Minibinder design against a Mycena ricin B lectin domain

The target is a ricin B lectin domain-containing protein from Mycena, and the sequence used may be just one domain of it.

Target sequence: MAEPIYENGPEGESPIFKGFTPLPPGTYTIWSQKYQGIVVDIAGAQPNGIIQGFSSNNTIAQKWTLTAQGEGEGEYVTWEAVPLKAYIYNRDNIWGGAIVGNFPVGSTWQVNMLSPTTATIGVKGSNLLWTLTSGSPGTPIVLQNANGDPNQVWTFTQAK

Starting binder, 63 residues: MKKVDMSKMSKDERINFVAGEYAKDLKEIYDKVDAGELTEEEKEQELKNLDEEYNKAFKEINQ

This is the structural model for those sequences.
Amino acid sequence: MAEPIYENGPEGESPIFKGFTPLPPGTYTIWSQKYQGIVVDIAGAQPNGIIQGFSSNNTIAQKWTLTAQGEGEGEYVTWEAVPLKAYIYNRDNIWGGAIVGNFPVGSTWQVNMLSPTTATIGVKGSNLLWTLTSGSPGTPIVLQNANGDPNQVWTFTQAK
Amino acid sequence: MKKVDMSKMSKDERINFVAGEYAKDLKEIYDKVDAGELTEEEKEQELKNLDEEYNKAFKEINQ
């Protein structure tokens, strides 16, 4: 569960809210906030498959291990379906479109917690966020500019 | 990529269509690898060409 973070404000003023603590390292099911029962899935459980929204089925294609990149804040992470050897990867040449599995290189993703339990996930240093435009199983998750819609918001449960 | 007239599609429809075509073309490349039809160098070149094609398509939809 993410906790609020505050920094000292100018002298004589209230602390400045700075967001929430990062998700701890671990293995997660990643749920669409907008589409009930839809999770981040790698198509066909293939190491290089497209990343998609799919009905939750508790398979290895839907269990994503978060690893923090670097020492500072754990906001920057990789996501890996470890048994499949598939990192979620933007292929650097894909802007505003599909994301895929790849190994041994994964993309660094920026996870911004919006509340104790919700977050956006996007390209580091960019306005591009993971976006799911339909709840139909098999809909590709694509990168699109931040739009304020719950279709760019994700929740997390620990997976075993 | 399969060529279709996308001018009547919404932006979301175009993105989903292009992402679906990307997935199909990607699978074709990996099927060739599994069949022993491509060397590692050829695989990497085909993936690079695929990414260039689809990155251009996605950028055009989003501009």
């Amino acid at each position: 569960m993410a906790e609020p973070i505050y920094e000292n404000g100018p002298e004589g003023e209230s602390p400045i809210f700075k967001g929430f603590t990062p998700l701890p390292p671990g293995t997660y099911t990643i749920w669409s906030q907008k589409y009930q029962g839809i999770v981040v899935d790698i198509a066909g459980a293939q190491p290089n498959g497209i990343i998609q929204g799919f009905s939750s089925n508790n398979t290895i294609a839907q269990k994503w291990t978060l690893t923090a990149q670097g020492e500072g804040e754990g906001e920057y992470v990789t996501w890996e379906a470890v048994p499949l050897k598939a990192y979620i990867y933007n292929r650097d040449n894909i802007w505003g479109g599909a994301i895929v599995g790849n190994f041994p290189v994964g993309s660094t993703w920026q996870v911004n917690m919006l509340s104790p339990t919700t977050a956006t996930i996007g390209v580091k240093g960019s306005n591009l966020l993971w976006t799911l435009t339909s709840g139909s199983p098999g809909t590709p998750i694509v990168l699109q500019n931040a739009n304020g819609d719950p279709n760019q918001v994700w929740t997390f449960t620990q997976a075993k | 990529m399969k060529k279709v007239d996308m001018s009547k599609m919404s932006k979301d429809e175009r993105i989903n269509f292009v992402a679906g075509e990307y997935a199909k073309d990607l699978k074709e490349i990996y099927d060739k690898v599994d069949a022993g039809e491509l060397t590692e160098e050829e695989k990497e070149q085909e993936l690079k060409n695929l990414d260039e094609e689809y990155n251009k398509a996605f950028k055009e939809i989003n501009q």

The site on the target combines strand residues Val100, Thr139, Pro140, Val142 and Gln144 with loop residues Asn48, Ile50, Arg91, Asn93, Trp95, Gly96, Gly97, Ala98 and Thr133. The binder meets it with two helices. All structures and binding effects here come from computation, not measurement. At each step a script edits the incumbent, the best binder so far.

Step 1. I15V and A23K alter first-helix residues that rest on target Val142 and Gln144, and on target Ile50, respectively. D51S removes the second helix's salt bridge to target Arg91. Predicted affinity falls sharply, and the starting design stays. No reliable binding arrangement emerges. Losing a charge pair and pushing lysine against a hydrophobic residue are both plausible causes.

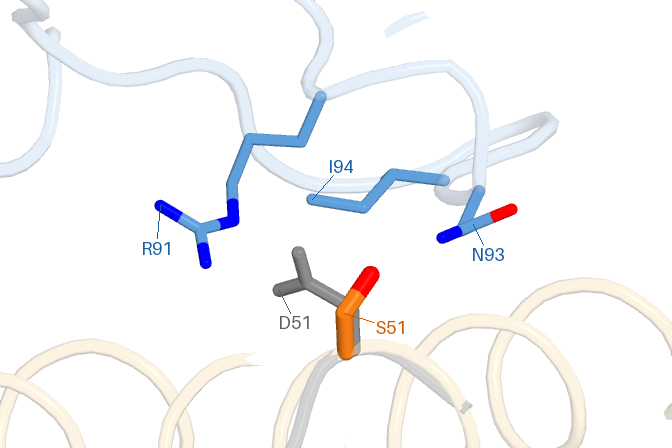
D51S near target Arg91, Asn93 and Ile94, overlaid on the earlier pose, with the old side chain gray, the new one orange and the target blue. These views use one predicted model apiece and draw its polar contacts as dashes; the description keeps to bonds found in a majority of the models.

Step 2. I15L changes the same isoleucine, Y30F trims the tyrosine lying against target Asn48, and G20T and D31A replace first-helix residues without lasting contacts. The variant is predicted to be far better and becomes the incumbent. Leu15 keeps only the Gln144 contact, Thr20 grazes target Pro140, Phe30 stays on Asn48 and Ala31 remains free. Binder Asp51 loses its packing against Arg91, but binder Lys11 and Asn62 both gain hydrogen bonds to Gln144. Those bonds may explain the gain, though no single edit can be credited.

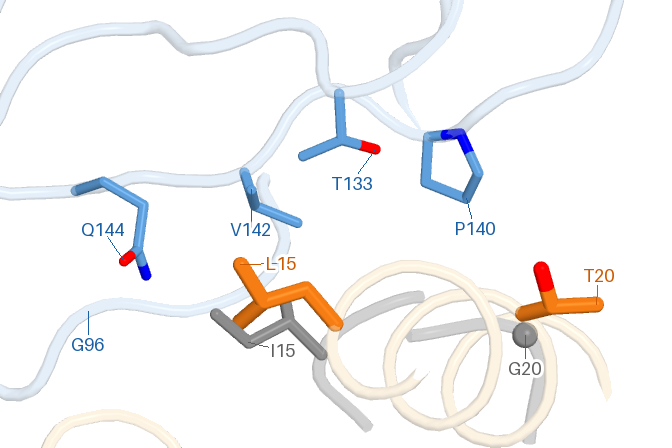
I15L and G20T with target Thr133, Pro140, Val142 and Gln144.

Step 3. D12S replaces the aspartate on target Thr133, L15H the leucine on Gln144, N16V an asparagine skimming Thr133, Thr139 and Pro140, and L47W a second-helix leucine on Arg91. Modelled engagement drops steeply, and the edits are discarded. The variant has no dependable pose to inspect, but tryptophan may be too bulky beside Arg91, or histidine too polar at position 15.

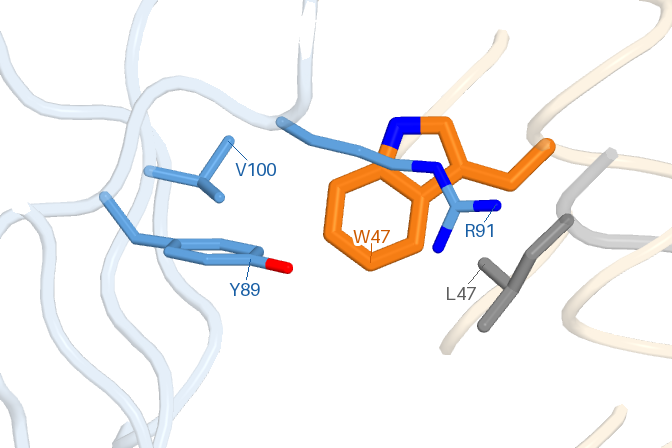
L47W with target Tyr89, Arg91 and Val100.

Step 4. N16V returns alongside Y22F and E37L. Binder Tyr22 hydrogen-bonds to target Arg91 and sits on Ala98, while Glu37, in the binder's loop, has no regular partner. Predicted affinity rises, and all three edits carry forward. Phe22 nestles against Arg91, Ala98 and Val100, Val16 brushes the same residues as before, and Leu37 stays off the target. Nonpolar contact from the ring may outweigh losing both the hydroxyl's bond and the one from binder Lys11 to Gln144.

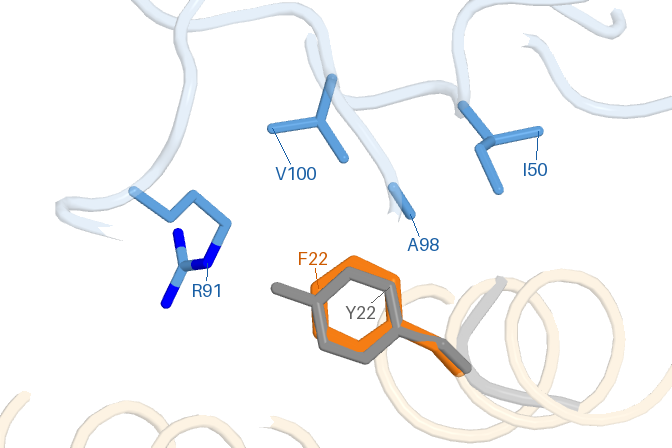
Y22F with target Ile50, Arg91, Ala98 and Val100.

Step 5. V16M lengthens that lightly touching valine, L26F enlarges the first-helix leucine on target Val100, and E60K reverses a second-helix charge with no stable contact. The variant comes out far worse in prediction and is dropped. Phe26 reaches target Asn48 and Arg91 as well as Val100, Met16 only skims the surface, and Lys60 finds no partner. An aromatic ring may suit those polar neighbours poorly.

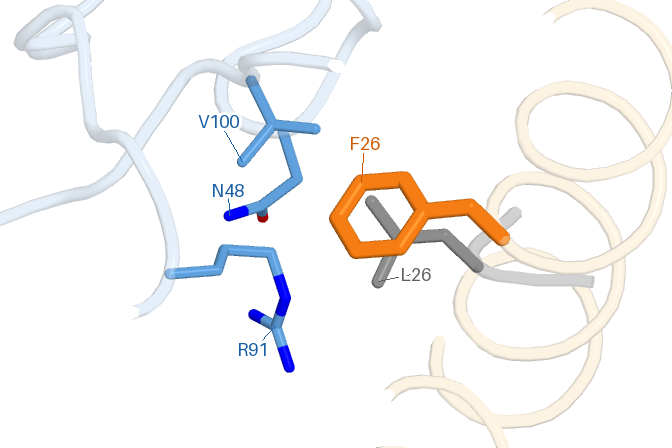
L26F with target Asn48, Arg91 and Val100.

Step 6. L26N makes the same leucine polar, and F58W enlarges the second-helix ring lying over target Gly96 and Gly97. Modelled engagement strengthens, giving a new incumbent. Asn26 hydrogen-bonds to Arg91 and the backbone of Asn48, while Trp58 covers the target loop from Trp95 to Ala98. Binder Lys11 regains Gln144, and Phe22 leaves Arg91. Both edits plausibly help: the amide satisfies polar groups, and glycines leave backbone exposed for a broad ring.

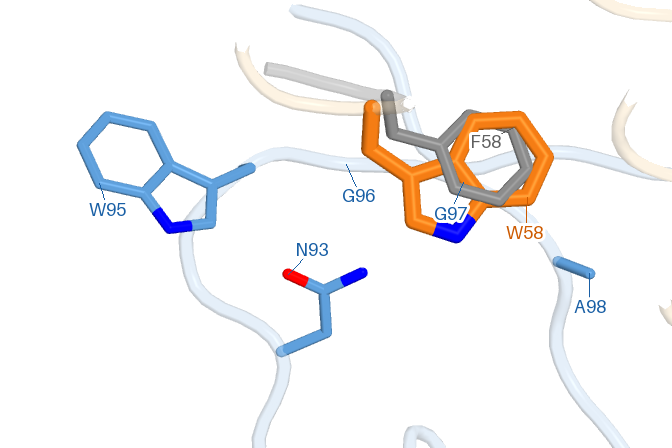
F58W with target Trp95, Gly96, Gly97 and Ala98.

Step 7. W58F shrinks that ring again, and K59A shortens the lysine on target Trp95. N62L replaces the asparagine bonded to Gln144 and the Trp95 backbone. Predicted affinity decreases greatly, so the incumbent holds. Phe58 covers only the glycines, Ala59 still touches Trp95, and Leu62 rests on Gly96. Binder Lys11 also releases Gln144. Reduced coverage and lost hydrogen bonds probably share the blame.

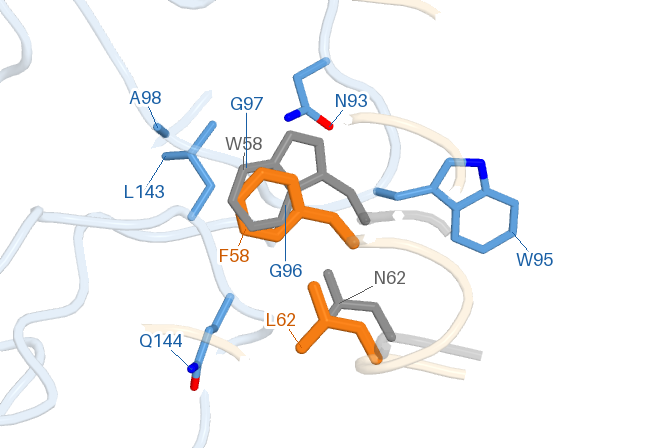
W58F and N62L with target Trp95 through Ala98 and Gln144.

Step 8. K11R and N62H change both binder partners of Gln144, K59R changes the lysine on Trp95, and F22Q replaces the ring on target Ala98 and Val100. The prediction is far worse, and nothing is kept. The model cannot place the binder with confidence. Glutamine may be a poor cover for that nonpolar patch, and histidine may not reproduce asparagine's bonds.

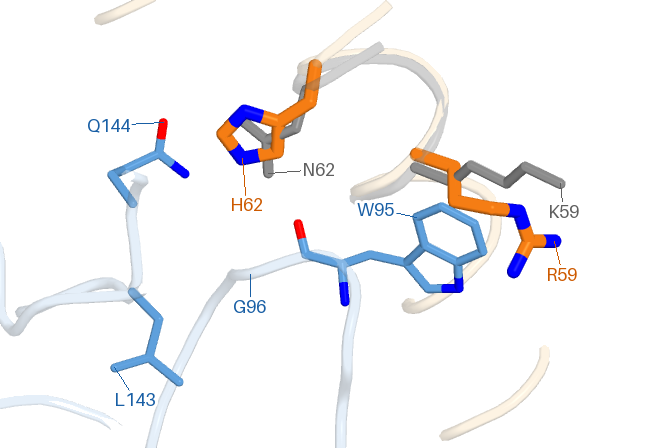
N62H and K59R near target Trp95, Gly96 and Gln144, overlaid on the earlier pose.

Step 9. L15M replaces the leucine against target Gln144, and A23T enlarges the alanine against target Ile50. Computed engagement weakens, and the incumbent stays. Met15 adds contact with Val142 and Thr23 keeps Ile50, but binder Lys11 and Asn62 both lose their bonds to Gln144. The longer side chain may disturb that polar arrangement.

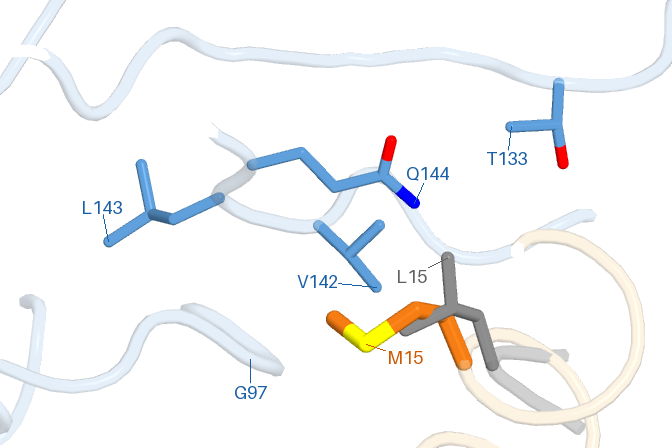
L15M with target Thr133, Val142 and Gln144.

Step 10. K11R is tried with N55Y, which replaces a second-helix asparagine hydrogen-bonded to target Asn93. Predicted affinity declines, and the pair is set aside. Arg11 preserves the bond to Gln144, whereas Tyr55 leans on Trp95 instead of bonding to Asn93. That exchange is the likelier cost.

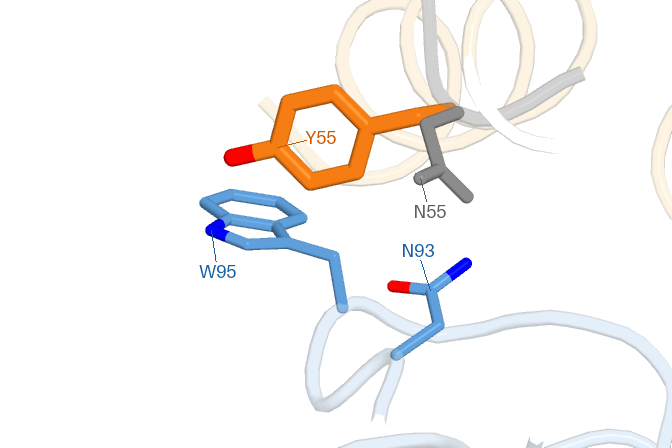
N55Y with target Asn93 and Trp95.

Step 11. V16Q, T20Y and L50Q replace binder residues that only graze the target: Val16 near Thr133, Thr20 near Pro140 and Leu50 near Arg91. The variant is predicted to be worse and is not adopted. Gln16 hydrogen-bonds to Thr133, Tyr20 bonds to Thr139 while lying on Gly138 and Pro140, and Gln50 bonds to Arg91. However, binder Lys11 loses Gln144 and Asp51 loses its packing on Arg91. The new bonds may not repay the cost of shedding water from these polar groups.

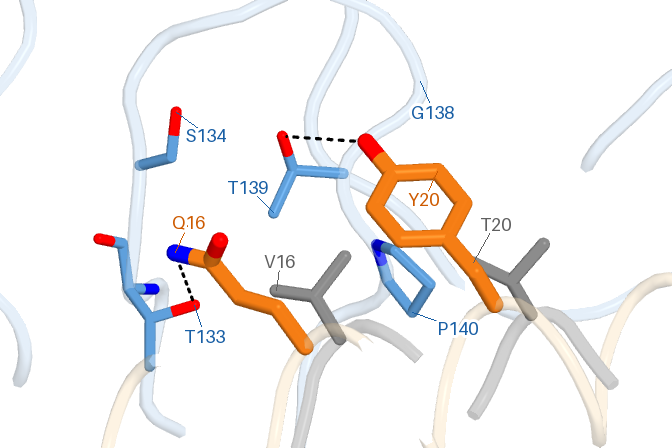
V16Q and T20Y with target Thr133, Gly138, Thr139 and Pro140.

Step 12. L15Y, F30V and K59M change the residues resting on target Gln144, Asn48 and Trp95, respectively. Modelled engagement falls a long way, leaving the incumbent in place. All three keep their partners, and Tyr15 adds Val142. As with methionine at this position, both hydrogen bonds to Gln144 disappear, again suggesting crowding.

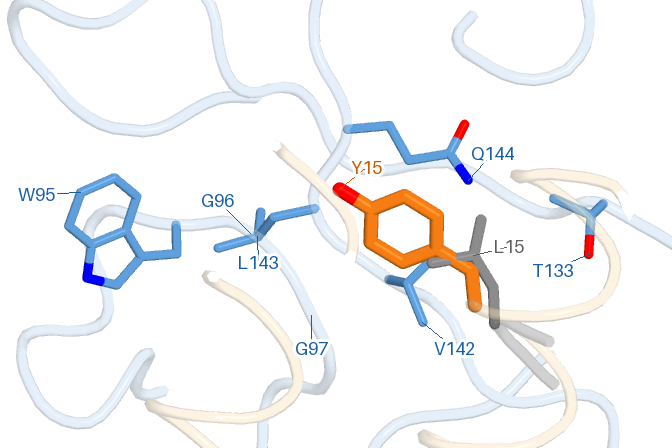
L15Y with target Trp95, Val142 and Gln144.

Step 13. D12T and T20M alter the contact with target Thr133 and the light touch on Pro140. F30Q and W58T remove the rings on Asn48 and the Trp95 loop. Predicted affinity drops heavily, and the edits are rejected. No trustworthy pose is found. Threonine's inability to cover the loop as tryptophan does is one likely contributor.

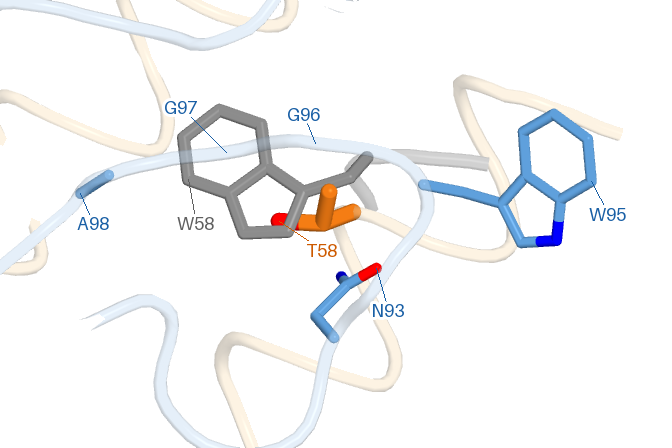
W58T with target Trp95, Gly96, Gly97 and Ala98.

Step 14. K11A removes a hydrogen-bond donor to target Gln144, L15I restores the original residue beside it, and F30W enlarges the ring on Asn48. The computed result is far worse than the incumbent, which stays. Ala11 has no lasting contact, Ile15 touches Thr133, Val142 and Gln144, and Trp30 remains on Asn48. Binder Trp58 gains Val142, but Asn62 loses the Trp95 backbone. The extra packing apparently cannot replace the polar anchors.

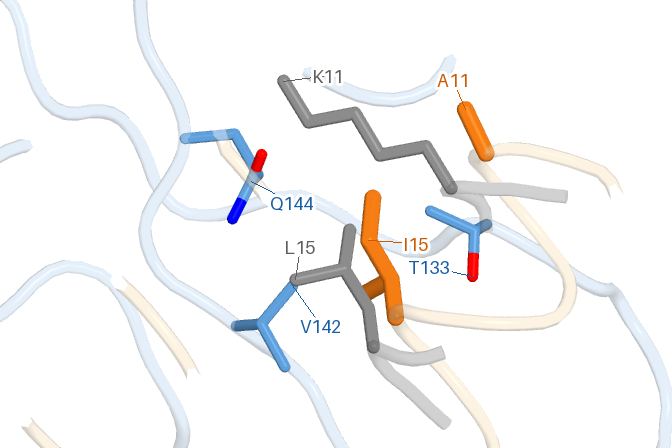
L15I and K11A with target Thr133, Val142 and Gln144.

Step 15. N26F replaces the asparagine bonded to target Asn48 and Arg91, F30Q the ring on Asn48, K56E a lysine without a regular partner, and K59A the lysine on Trp95. Predicted engagement wanes, and none is retained. Phe26 trades its predecessor's bonds for packing on Asn48, Tyr89 and Val100. Gln30 keeps Asn48, while Glu56 and Ala59 stay clear. Binder Val16, Ala19 and Lys27 gain contacts, but Phe22 leaves Val100. As in step 5, a ring at position 26 seems mismatched.

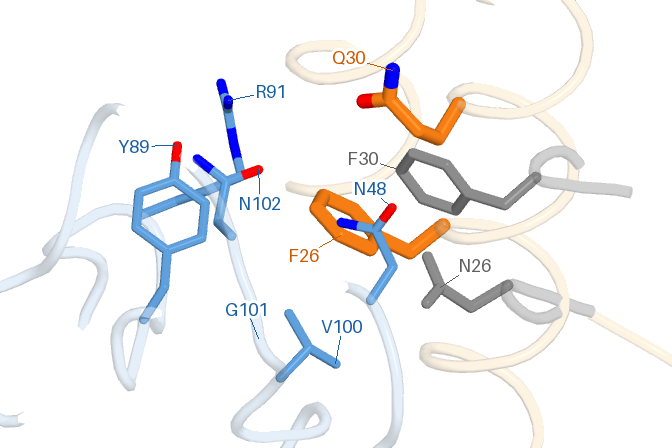
N26F and F30Q with target Asn48, Tyr89, Arg91 and Val100.

Step 16. A19M enlarges the first-helix alanine on target Pro140, N26K replaces the bonded asparagine, and F30Q again changes the ring on Asn48. Predicted affinity is much lower, and the incumbent stands. The binder's placement is uncertain. Methionine may not fit against Pro140, and lysine may be repelled by Arg91.

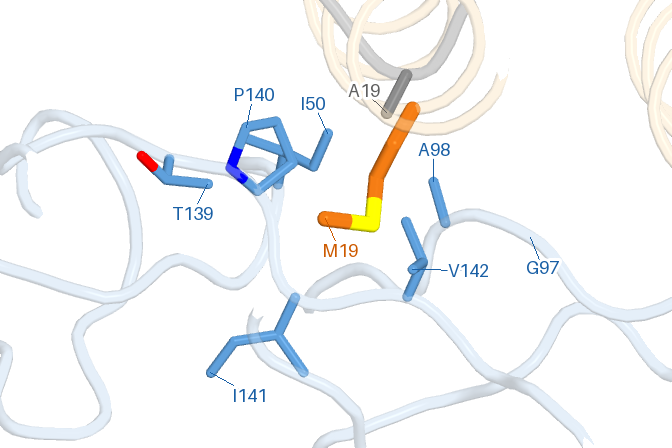
A19M near target Ala98, Pro140 and Val142, overlaid on the earlier pose.

The best design overall comes from step 6 and carries I15L, N16V, G20T, Y22F, L26N, Y30F, D31A, E37L and F58W. It is predicted to bind far better than the start, with a confidently modelled interface.

Final sequence: MKKVDMSKMSKDERLVFVATEFAKDNKEIFAKVDAGLLTEEEKEQELKNLDEEYNKAWKEINQ

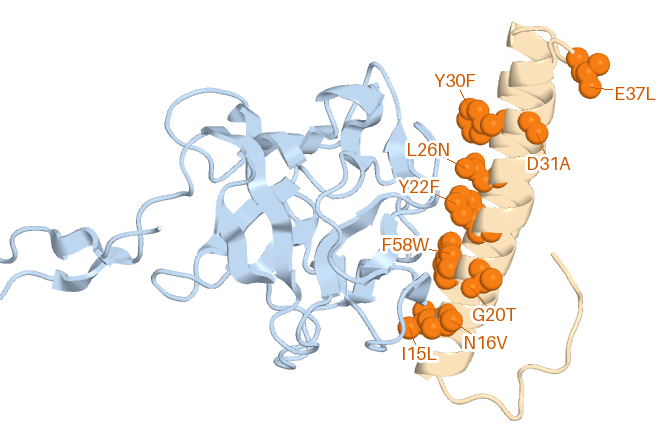
The final complex, with the target pale blue, the binder pale orange and side chains that differ from the start as orange spheres.

For this target, the predictions favor matched polar partners around a few well-fitted rings, although grouped edits make each preference an inference. On the binder's first helix, they favor Lys11 bonded to target Gln144 with Leu15 alongside, Asp12 on Thr133, and small alanines at 19 and 23 against Pro140 and Ile50. Phe22 covers target Ala98 and Val100, Asn26 bonds to Arg91 and the Asn48 backbone, and Phe30 rests on Asn48.

On the second helix, they favor Asp51 paired with target Arg91, Asn55 bonded to Asn93, Trp58 across the glycine loop, Lys59 on Trp95, and Asn62 bridging Gln144 and the Trp95 backbone. They argue against longer or aromatic side chains at 15, a ring or positive charge at 26, anything smaller at 58, and adding contacts at the expense of existing hydrogen bonds.